Student: Which surface of the target does this nanobody cover?

Tutor: The target is histidinol-phosphate transaminase. The patch runs from a helix through a loop into a strand, and takes in a neighbouring loop and the chain's C-terminal end. All structures and outcomes here come from a structural model, so they are likely but unverified predictions.

Student: I have the sequences, each numbered sequentially, without an antibody numbering scheme.

Target: MQVKDALVGERRRLMAALADVPYLEPYPSHANFILCKVQGRDAKGVKDALANKGIMVRHYAKKELSGFIRISVGKPEHTDALLEALHSI

Starting nanobody: QVQLVESGGGLVQAGGSLRLSCAASGSISSIRFMGWYRQAPGKQRDFLAVIKEDGSTEYADSVKGRFTISRDNAKNTAYLQMNSLKVEDTAVYYCAAKLSAYPSKTYWGQGTQVTVSS

Folding the sequences together gives this model.
Amino acid sequence: MQVKDALVGERRRLMAALADVPYLEPYPSHANFILCKVQGRDAKGVKDALANKGIMVRHYAKKELSGFIRISVGKPEHTDALLEALHSI
Amino acid sequence: QVQLVESGGGLVQAGGSLRLSCAASGSISSIRFMGWYRQAPGKQRDFLAVIKEDGSTEYADSVKGRFTISRDNAKNTAYLQMNSLKVEDTAVYYCAAKLSAYPSKTYWGQGTQVTVSS
Repeated sequence: MQVKDALVGERRRLMAALADVPYLEPYPSHANFILCKVQGRDAKGVKDALANKGIMVRHYAKKELSGFIRISVGKPEHTDALLEALHSI
Repeated sequence: QVQLVESGGGLVQAGGSLRLSCAASGSISSIRFMGWYRQAPGKQRDFLAVIKEDGSTEYADSVKGRFTISRDNAKNTAYLQMNSLKVEDTAVYYCAAKLSAYPSKTYWGQGTQVTVSS
């Protein structure tokens, strides 16, 4: 099994799980990250709340992207921690 | 193709209770989850509660123990029972839903005003 195949598998798992987060609209991705539109909450506020729990995601101040966060695809344990945080904030 | 209509908002005294309803209509597949949010003036919209198709629920810490979400799958309706209301619960309350057929798309209602007086 190549490293590429493991990353694709974790990306698919993360994508499916993000669809269960009420305030996120994840976009399909072939990269090492998933772009999510933040709906019904302030995107920077979500980033800050996650950071307070030790979870880092990217937020862009640019007008066109200010409603989004970017979530990197990482190790399975990092995905689990991210998802726990997303469901607690 | 999907519309969410909130109802049940209004004016209530602190310590009181209110029940919000959110009815989904239109071209509806099964509803993956329904949820409630609120937005006070000058503040960001905050997550409150979600109920999933299997009946499991999640609540924001700020409302745990005071608010209860439920759903009637036959009516495609979610309810938010709000007890022990405080002035700081004053906000516009929004319903949200995701359908099983389009799980990344979120549908939003128009909002209903809840005002809690001291």

Substitutions are always in the binder, and each candidate is compared with the incumbent, the best design so far. What do p.Phe33Val in CDR1, p.Lys52Leu in CDR2 and p.Lys105Thr in CDR3 do together?

Tutor: The starting design has no reliable pose, so the old residues have no assignable contacts. Predicted binding is weaker. The candidate also lacks a reliable pose, leaving the cause unclear.

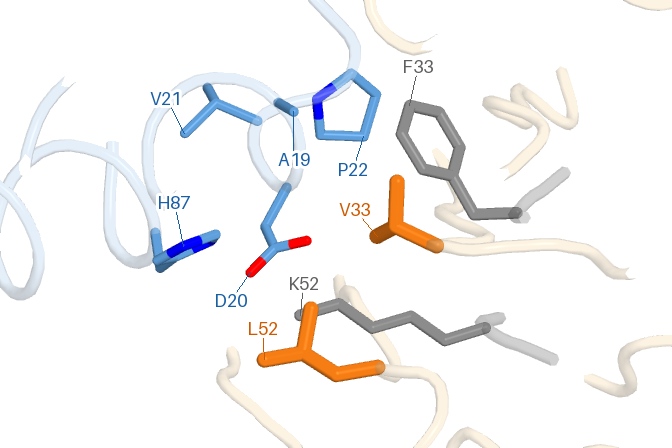
Substitutions p.Phe33Val and p.Lys52Leu near target Asp20, Pro22 and His87, with old side chains gray, new ones orange and target residues blue. In every panel, a dashed line is a polar contact in that particular model; a bond that most other predictions lack is treated as absent in the text.

Student: And p.Lys105Thr alone?

Tutor: Lys105 again has no known partner. Predicted affinity is essentially unchanged and the pose remains uncertain, so the starting design stays.

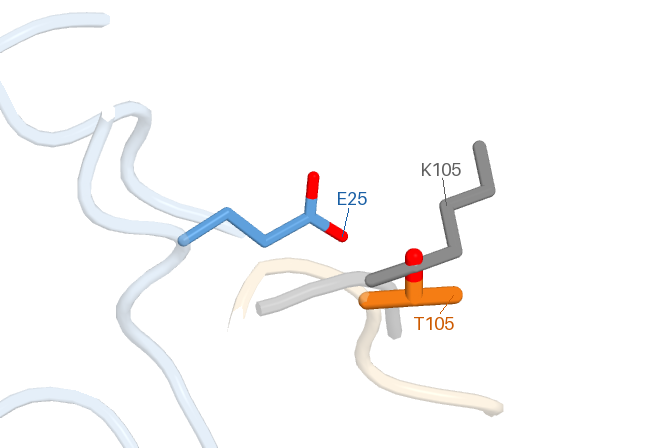
Substitution p.Lys105Thr beside target Glu25.

Student: What about p.Lys98Tyr in CDR3?

Tutor: Lys98's contacts are likewise unknown. The substitution is predicted to diminish binding. It trades a flexible, charged side chain for an aromatic ring, but no trustworthy pose shows why that matters.

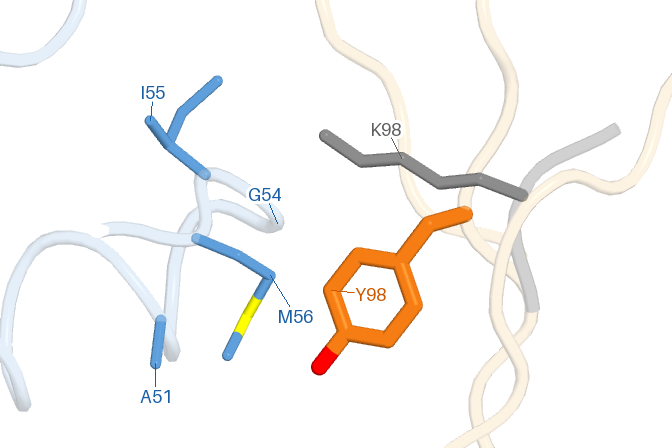
Substitution p.Lys98Tyr near target Ala51, Gly54, Ile55 and Met56, with the old binder laid onto the new pose.

Student: Suppose p.Phe33Val and p.Lys105Thr come with p.Ser104Tyr in CDR3.

Tutor: None of the old residues has a defined contact. Predicted binding is far stronger, and this becomes the incumbent. A credible pose appears, with Val33 against target Asp20 and Pro22, and Thr105 grazing target Glu25. Tyr104 hydrogen-bonds to the target's Met15 backbone and rests on its Met15, Ala19 and Pro26. A ring with a polar tip plausibly suits that nonpolar patch and exposed backbone, though this candidate cannot divide the credit.

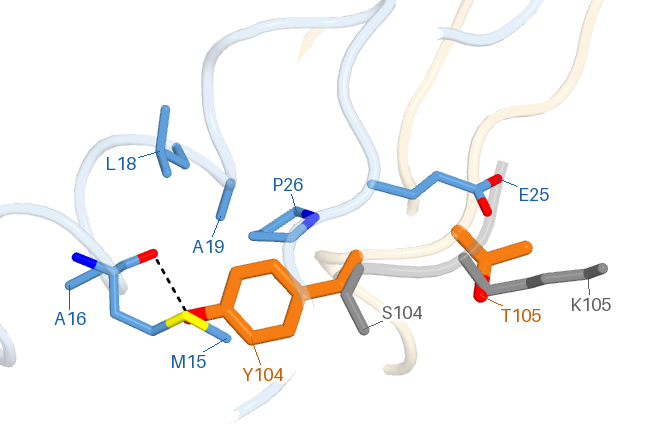
Substitutions p.Ser104Tyr and p.Lys105Thr near target Met15, Ala19, Glu25 and Pro26.

Student: How do p.Arg32Phe, p.Glu58Ser and p.Thr106Asn fare?

Tutor: In CDR1, Arg32 lies on target Ala19 and forms a salt bridge with target Asp20. In CDR2, Glu58 touches target His87. In CDR3, Thr106 contacts target Pro22, Glu25 and Gln39, hydrogen-bonding to the Pro22 backbone and, through its own backbone, to Glu25. Predicted affinity falls sharply, and the pose becomes unreliable. Losing the salt bridge or threonine's fit could each be responsible.

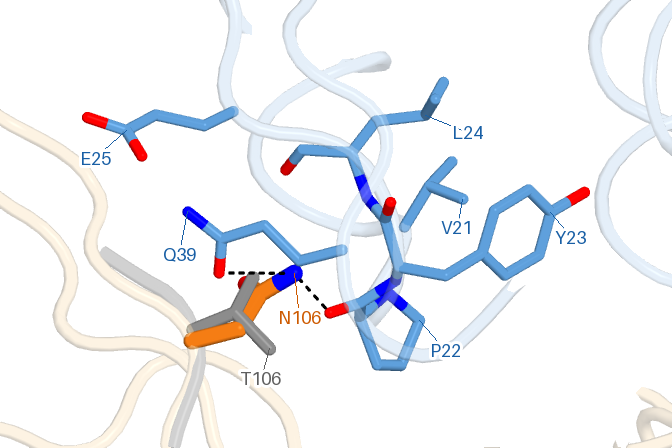
Substitution p.Thr106Asn near target Pro22, Glu25 and Gln39.

Student: What if only that threonine changes, with p.Thr106Ile?

Tutor: Thr106 brings those two hydrogen bonds along with its packing. Predicted binding is much weaker. Ile106 touches target Pro22 through Glu25 and Gln39, and binder Gln44 reaches target Asp42, but both bonds disappear. Extra nonpolar contact apparently cannot replace a small hydroxyl-bearing side chain here.

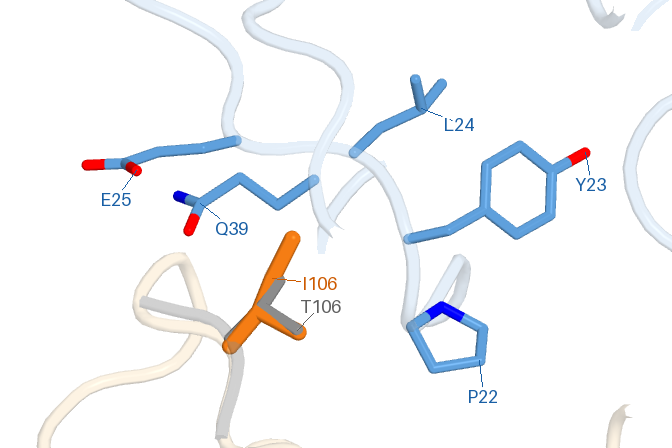
Substitution p.Thr106Ile among target Pro22, Tyr23, Leu24, Glu25 and Gln39.

Student: Consider p.Val33Ile, p.Tyr104Ser and p.Thr105Lys.

Tutor: Val33 sits on target Asp20 and Pro22, Tyr104 holds the target's Met15 patch, and Thr105 skims target Glu25. The set is predicted to diminish binding greatly, and no dependable pose remains. Removing the ring is a plausible cause, although the other substitutions may contribute.

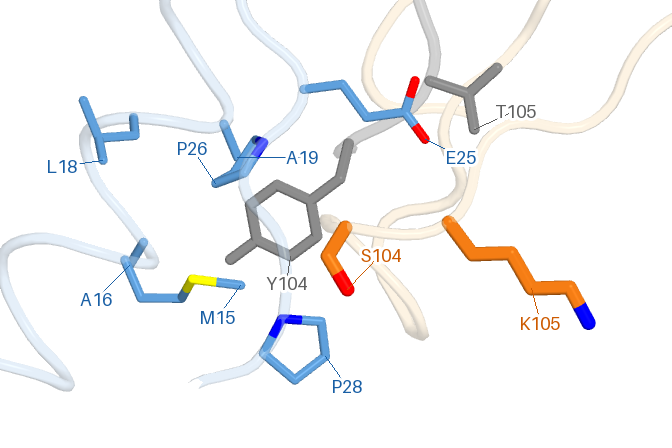
Substitutions p.Tyr104Ser and p.Thr105Lys near target Met15, Ala19, Glu25 and Pro26.

Student: And p.Arg32His with p.Tyr104Ile?

Tutor: Arg32 pairs with target Asp20, while Tyr104 bonds to the target's Met15 backbone. Predicted affinity falls steeply. His32 offers Asp20 only a hydrogen bond, and Ile104 lies on target Glu25 and Pro26, away from Met15. Both anchors seem compromised, so neither takes sole blame.

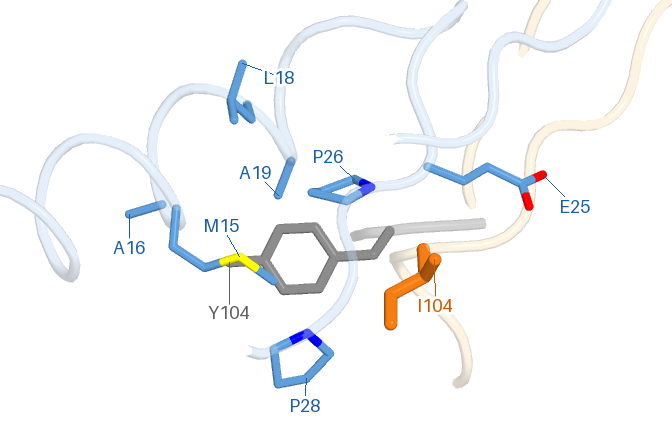
Substitution p.Tyr104Ile near target Met15, Ala19, Glu25 and Pro26.

Student: What does p.Glu58Ala do?

Tutor: Glu58 leans on target His87. The substitution is predicted to boost binding, giving a new incumbent. Ala58 hardly reaches His87, while binder Arg32 gains a hydrogen bond to the target's Ala16 backbone. Perhaps glutamate's charge or bulk costs more than its contact is worth.

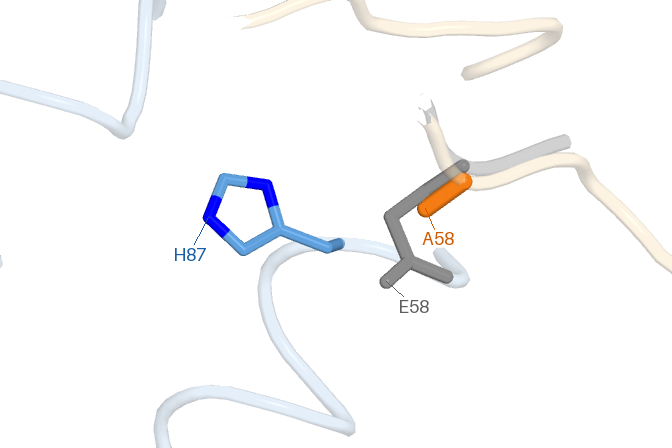
Substitution p.Glu58Ala beside target His87.

Student: How about p.Val33Arg?

Tutor: Val33 nestles against target Asp20 and Pro22. Predicted binding is far weaker, with no convincing pose. Although an aspartate is nearby, the space probably cannot take a long, charged side chain.

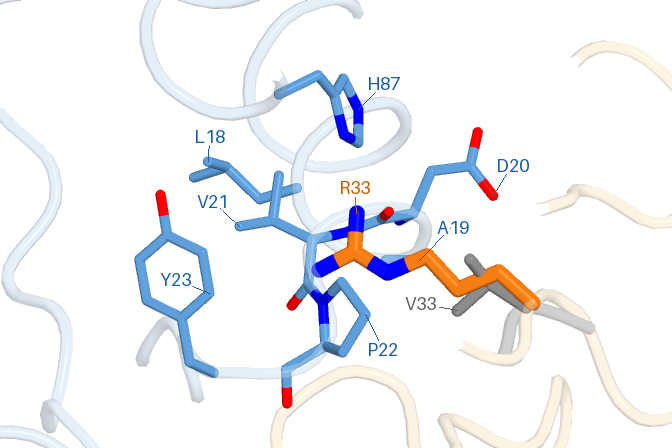
Substitution p.Val33Arg near target Asp20 and Pro22, with the candidate laid onto the incumbent's pose.

Student: What of p.Gly35Trp in CDR1, with p.Thr105Tyr and p.Thr106Tyr?

Tutor: Gly35 just brushes target Pro22, Thr105 brushes target Glu25, and Thr106 bonds to both. Predicted affinity falls a long way, and the pose is no longer credible. Three large rings may crowd the target's loop, and threonine's bonding at 106 is probably lost.

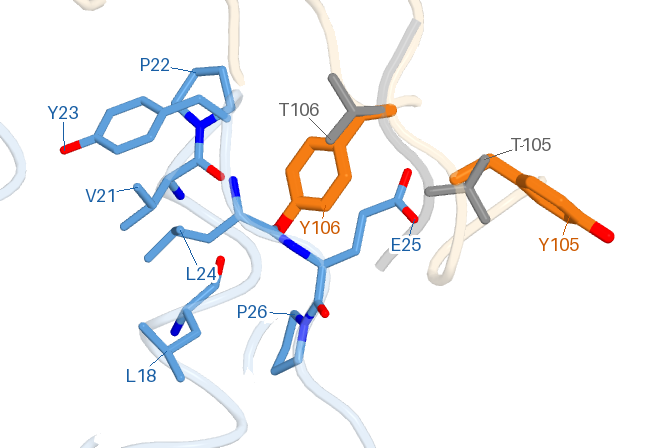
Substitutions p.Thr105Tyr and p.Thr106Tyr near target Pro22 and Glu25, with the candidate laid onto the incumbent's pose.

Student: Take p.Arg32Lys and p.Val33Leu, plus p.Pro103His in CDR3.

Tutor: Arg32 bonds to the target's Ala16 and Ala19 backbones besides pairing with its Asp20. Val33 touches target Asp20 and Pro22, and Pro103 grazes target Ala19. Together they are predicted to diminish binding substantially. Lys32 keeps the salt bridge without the backbone bonds, Leu33 keeps valine's partners, and His103 skims target Glu25. Binder Tyr104 also loses its bond to target Met15. Even conservative swaps may disturb the geometry, but the causes are entangled.

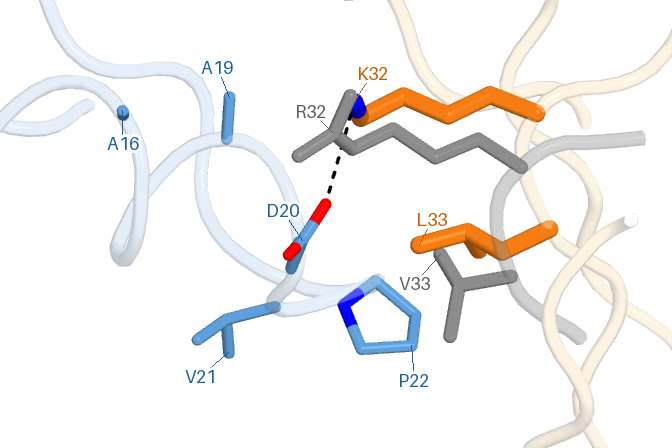
Substitutions p.Arg32Lys and p.Val33Leu near target Ala16, Ala19, Asp20 and Pro22.

Student: And p.Pro103Asn by itself?

Tutor: Pro103 has only that faint contact with target Ala19. Predicted binding is much weaker. Asn103 scarcely meets target Glu25, while binder Tyr104 and Thr106 lose their bonds to target Met15 and Glu25, respectively. Proline's rigid backbone probably shapes CDR3 so that its neighbours can engage.

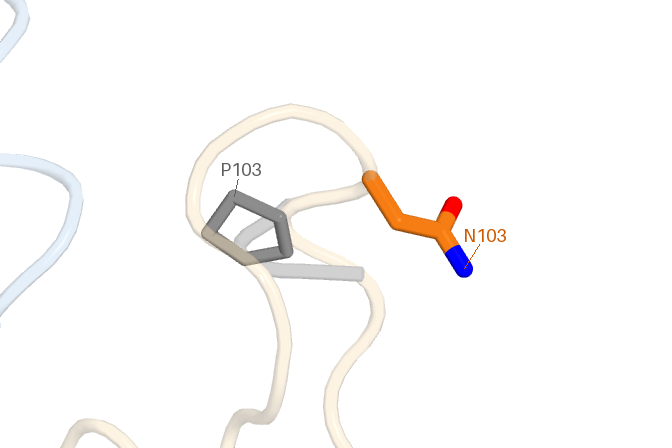
Substitution p.Pro103Asn, with the old binder laid onto the new pose and no target residue close enough to draw.

Student: What happens with p.Glu53Arg in CDR2 and p.Ala101Gly in CDR3?

Tutor: Neither old residue touches the target steadily. Predicted affinity rises, and the pair enters the incumbent. The new residues make no steady contact either. Binder Lys98 gains packing on target Val21, while Arg32 loses its bond to target Ala16 and Tyr37 leaves target Pro22. These contacts don't explain the gain; altered charge or loop flexibility might.

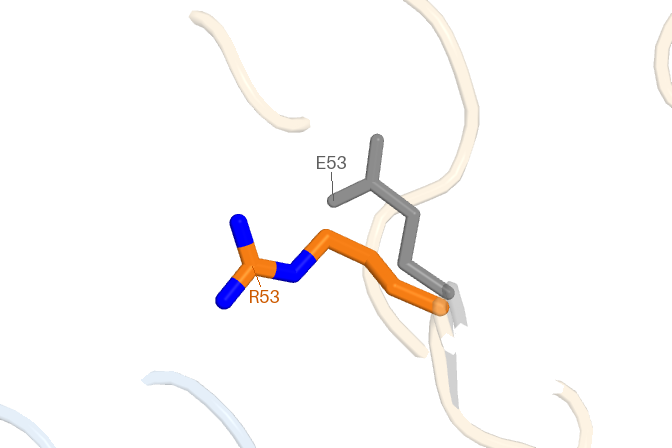
Substitution p.Glu53Arg, with no target residue close enough to draw.

Student: What about p.Lys52Ile with p.Ala58Leu?

Tutor: Lys52 rests on target Asp20 and His87, and Ala58 just reaches His87. Predicted binding is considerably weaker. Ile52 nearly loses both partners, although Leu58 now lies on His87 and binder Arg53 forms a salt bridge with Asp20. Lysine's reach and charge may matter, or leucine may be too bulky.

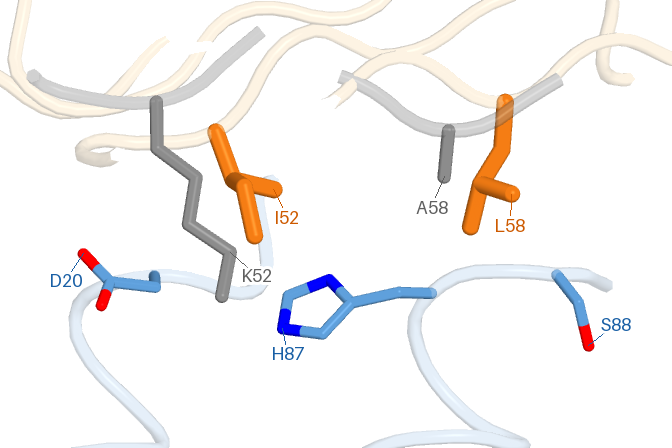
Substitutions p.Lys52Ile and p.Ala58Leu near target Asp20, His87 and Ser88.

Student: How does p.Tyr104Ser fare on its own?

Tutor: Tyr104 covers target Met15, Ala19 and Pro26 and bonds to the Met15 backbone. Predicted affinity falls markedly. Ser104 makes only glancing contacts, none with Met15, and binder Thr106 loses its bond to target Glu25. This isolates tyrosine's contribution: a hydroxyl seems insufficient without the ring's reach and surface.

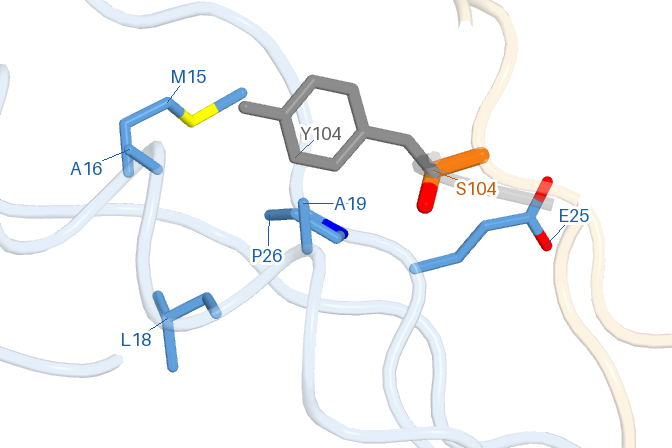
Substitution p.Tyr104Ser near target Met15, Ala19, Glu25 and Pro26.

Student: And p.Ala96Leu with p.Pro103Thr, both in CDR3?

Tutor: Ala96 lightly touches target Pro22, as Pro103 does target Ala19. The pair is predicted to diminish binding heavily. Leu96 presses on Pro22, but binder Val33 loses that contact, and Thr103 has no steady partner. Binder Arg32 and Arg45 lose bonds to the target's Ala19 and Gly40 backbones. Crowding, the missing proline, or both could be responsible.

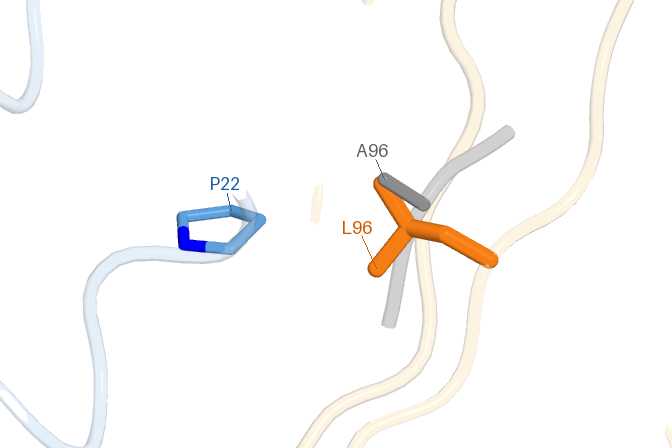
Substitution p.Ala96Leu beside target Pro22.

Student: Suppose p.Tyr104Trp accompanies p.Thr106Ile.

Tutor: Tyr104 hydrogen-bonds to target Met15, and Thr106 to target Pro22 and Glu25. Predicted binding is far weaker. Trp104 covers the same patch without tyrosine's bond, and Ile106 contacts only target Tyr23 and Gln39. Losing those bonds is the likely cost, but isoleucine is already unfavorable alone, so tryptophan's share is uncertain.

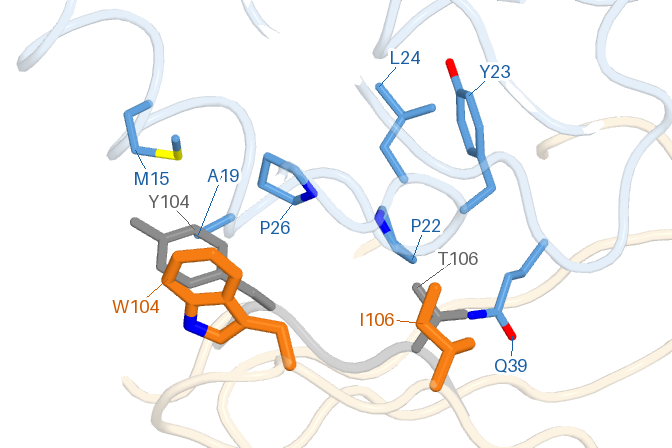
Substitutions p.Tyr104Trp and p.Thr106Ile near target Met15, Ala19, Pro22, Tyr23, Pro26 and Gln39.

Student: What do p.Val50Asn in CDR2 and p.Lys98Val do?

Tutor: Val50 sits against target His87. Lys98 hydrogen-bonds to the target's Leu18, Val21 and Leu24 backbones and lies along its Ala19, Val21 and Pro22. Predicted affinity falls drastically, leaving no reliable pose. Valine cannot mimic lysine's amine, which probably caps backbone carbonyls at the helix end, though a polar residue at 50 may also hurt.

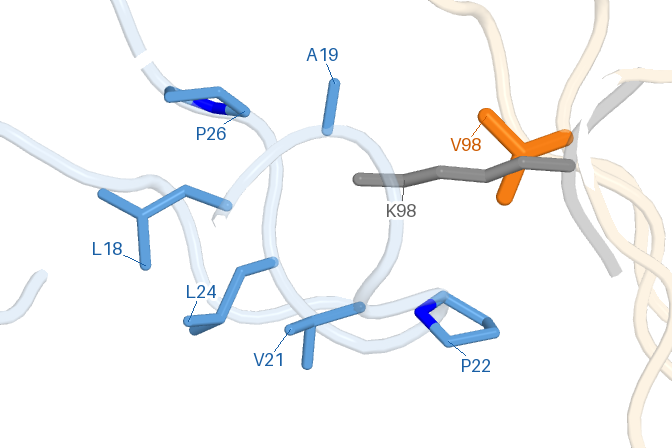
Substitution p.Lys98Val near target Leu18, Ala19, Val21, Pro22 and Leu24.

Student: Which design is best overall?

Tutor: The incumbent carrying p.Phe33Val, p.Glu53Arg, p.Glu58Ala, p.Ala101Gly, p.Ser104Tyr and p.Lys105Thr. Its predicted binding is far stronger than the start's, and its modelled interface is confident.

Its sequence is: QVQLVESGGGLVQAGGSLRLSCAASGSISSIRVMGWYRQAPGKQRDFLAVIKRDGSTAYADSVKGRFTISRDNAKNTAYLQMNSLKVEDTAVYYCAAKLSGYPYTTYWGQGTQVTVSS

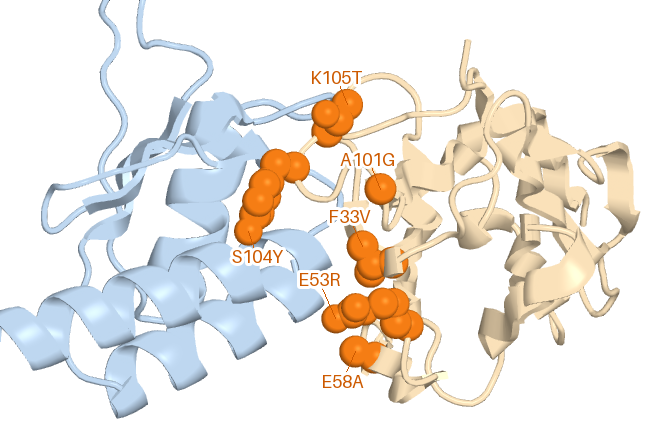
The whole final complex, with the target pale blue, the binder pale orange and side chains that differ from the start as orange spheres.

Student: So what does this target want from a binder?

Tutor: The predictions favor side chains that bond to its exposed backbone while packing closely. In CDR3, that means tyrosine at 104 for the target's Met15 patch, threonine at 106 beside its Pro22, and lysine at 98 for its helix end, with proline at 103 probably setting the loop's shape. Around target Asp20, they favor binder Arg32, Lys52 and a compact Val33. Near target His87 they favor binder Val50 and a small, neutral residue at 58.

The framework contributes too, though no candidate tests it: binder Tyr37, Arg45 and Trp108 meet the target's Gln39 to Arg41 loop, and binder Phe47 covers the target's C-terminal end.

The predictions argue against trading hydrogen bonds for nonpolar bulk, crowding target Pro22, or replacing binder Pro103 merely because it makes so little contact.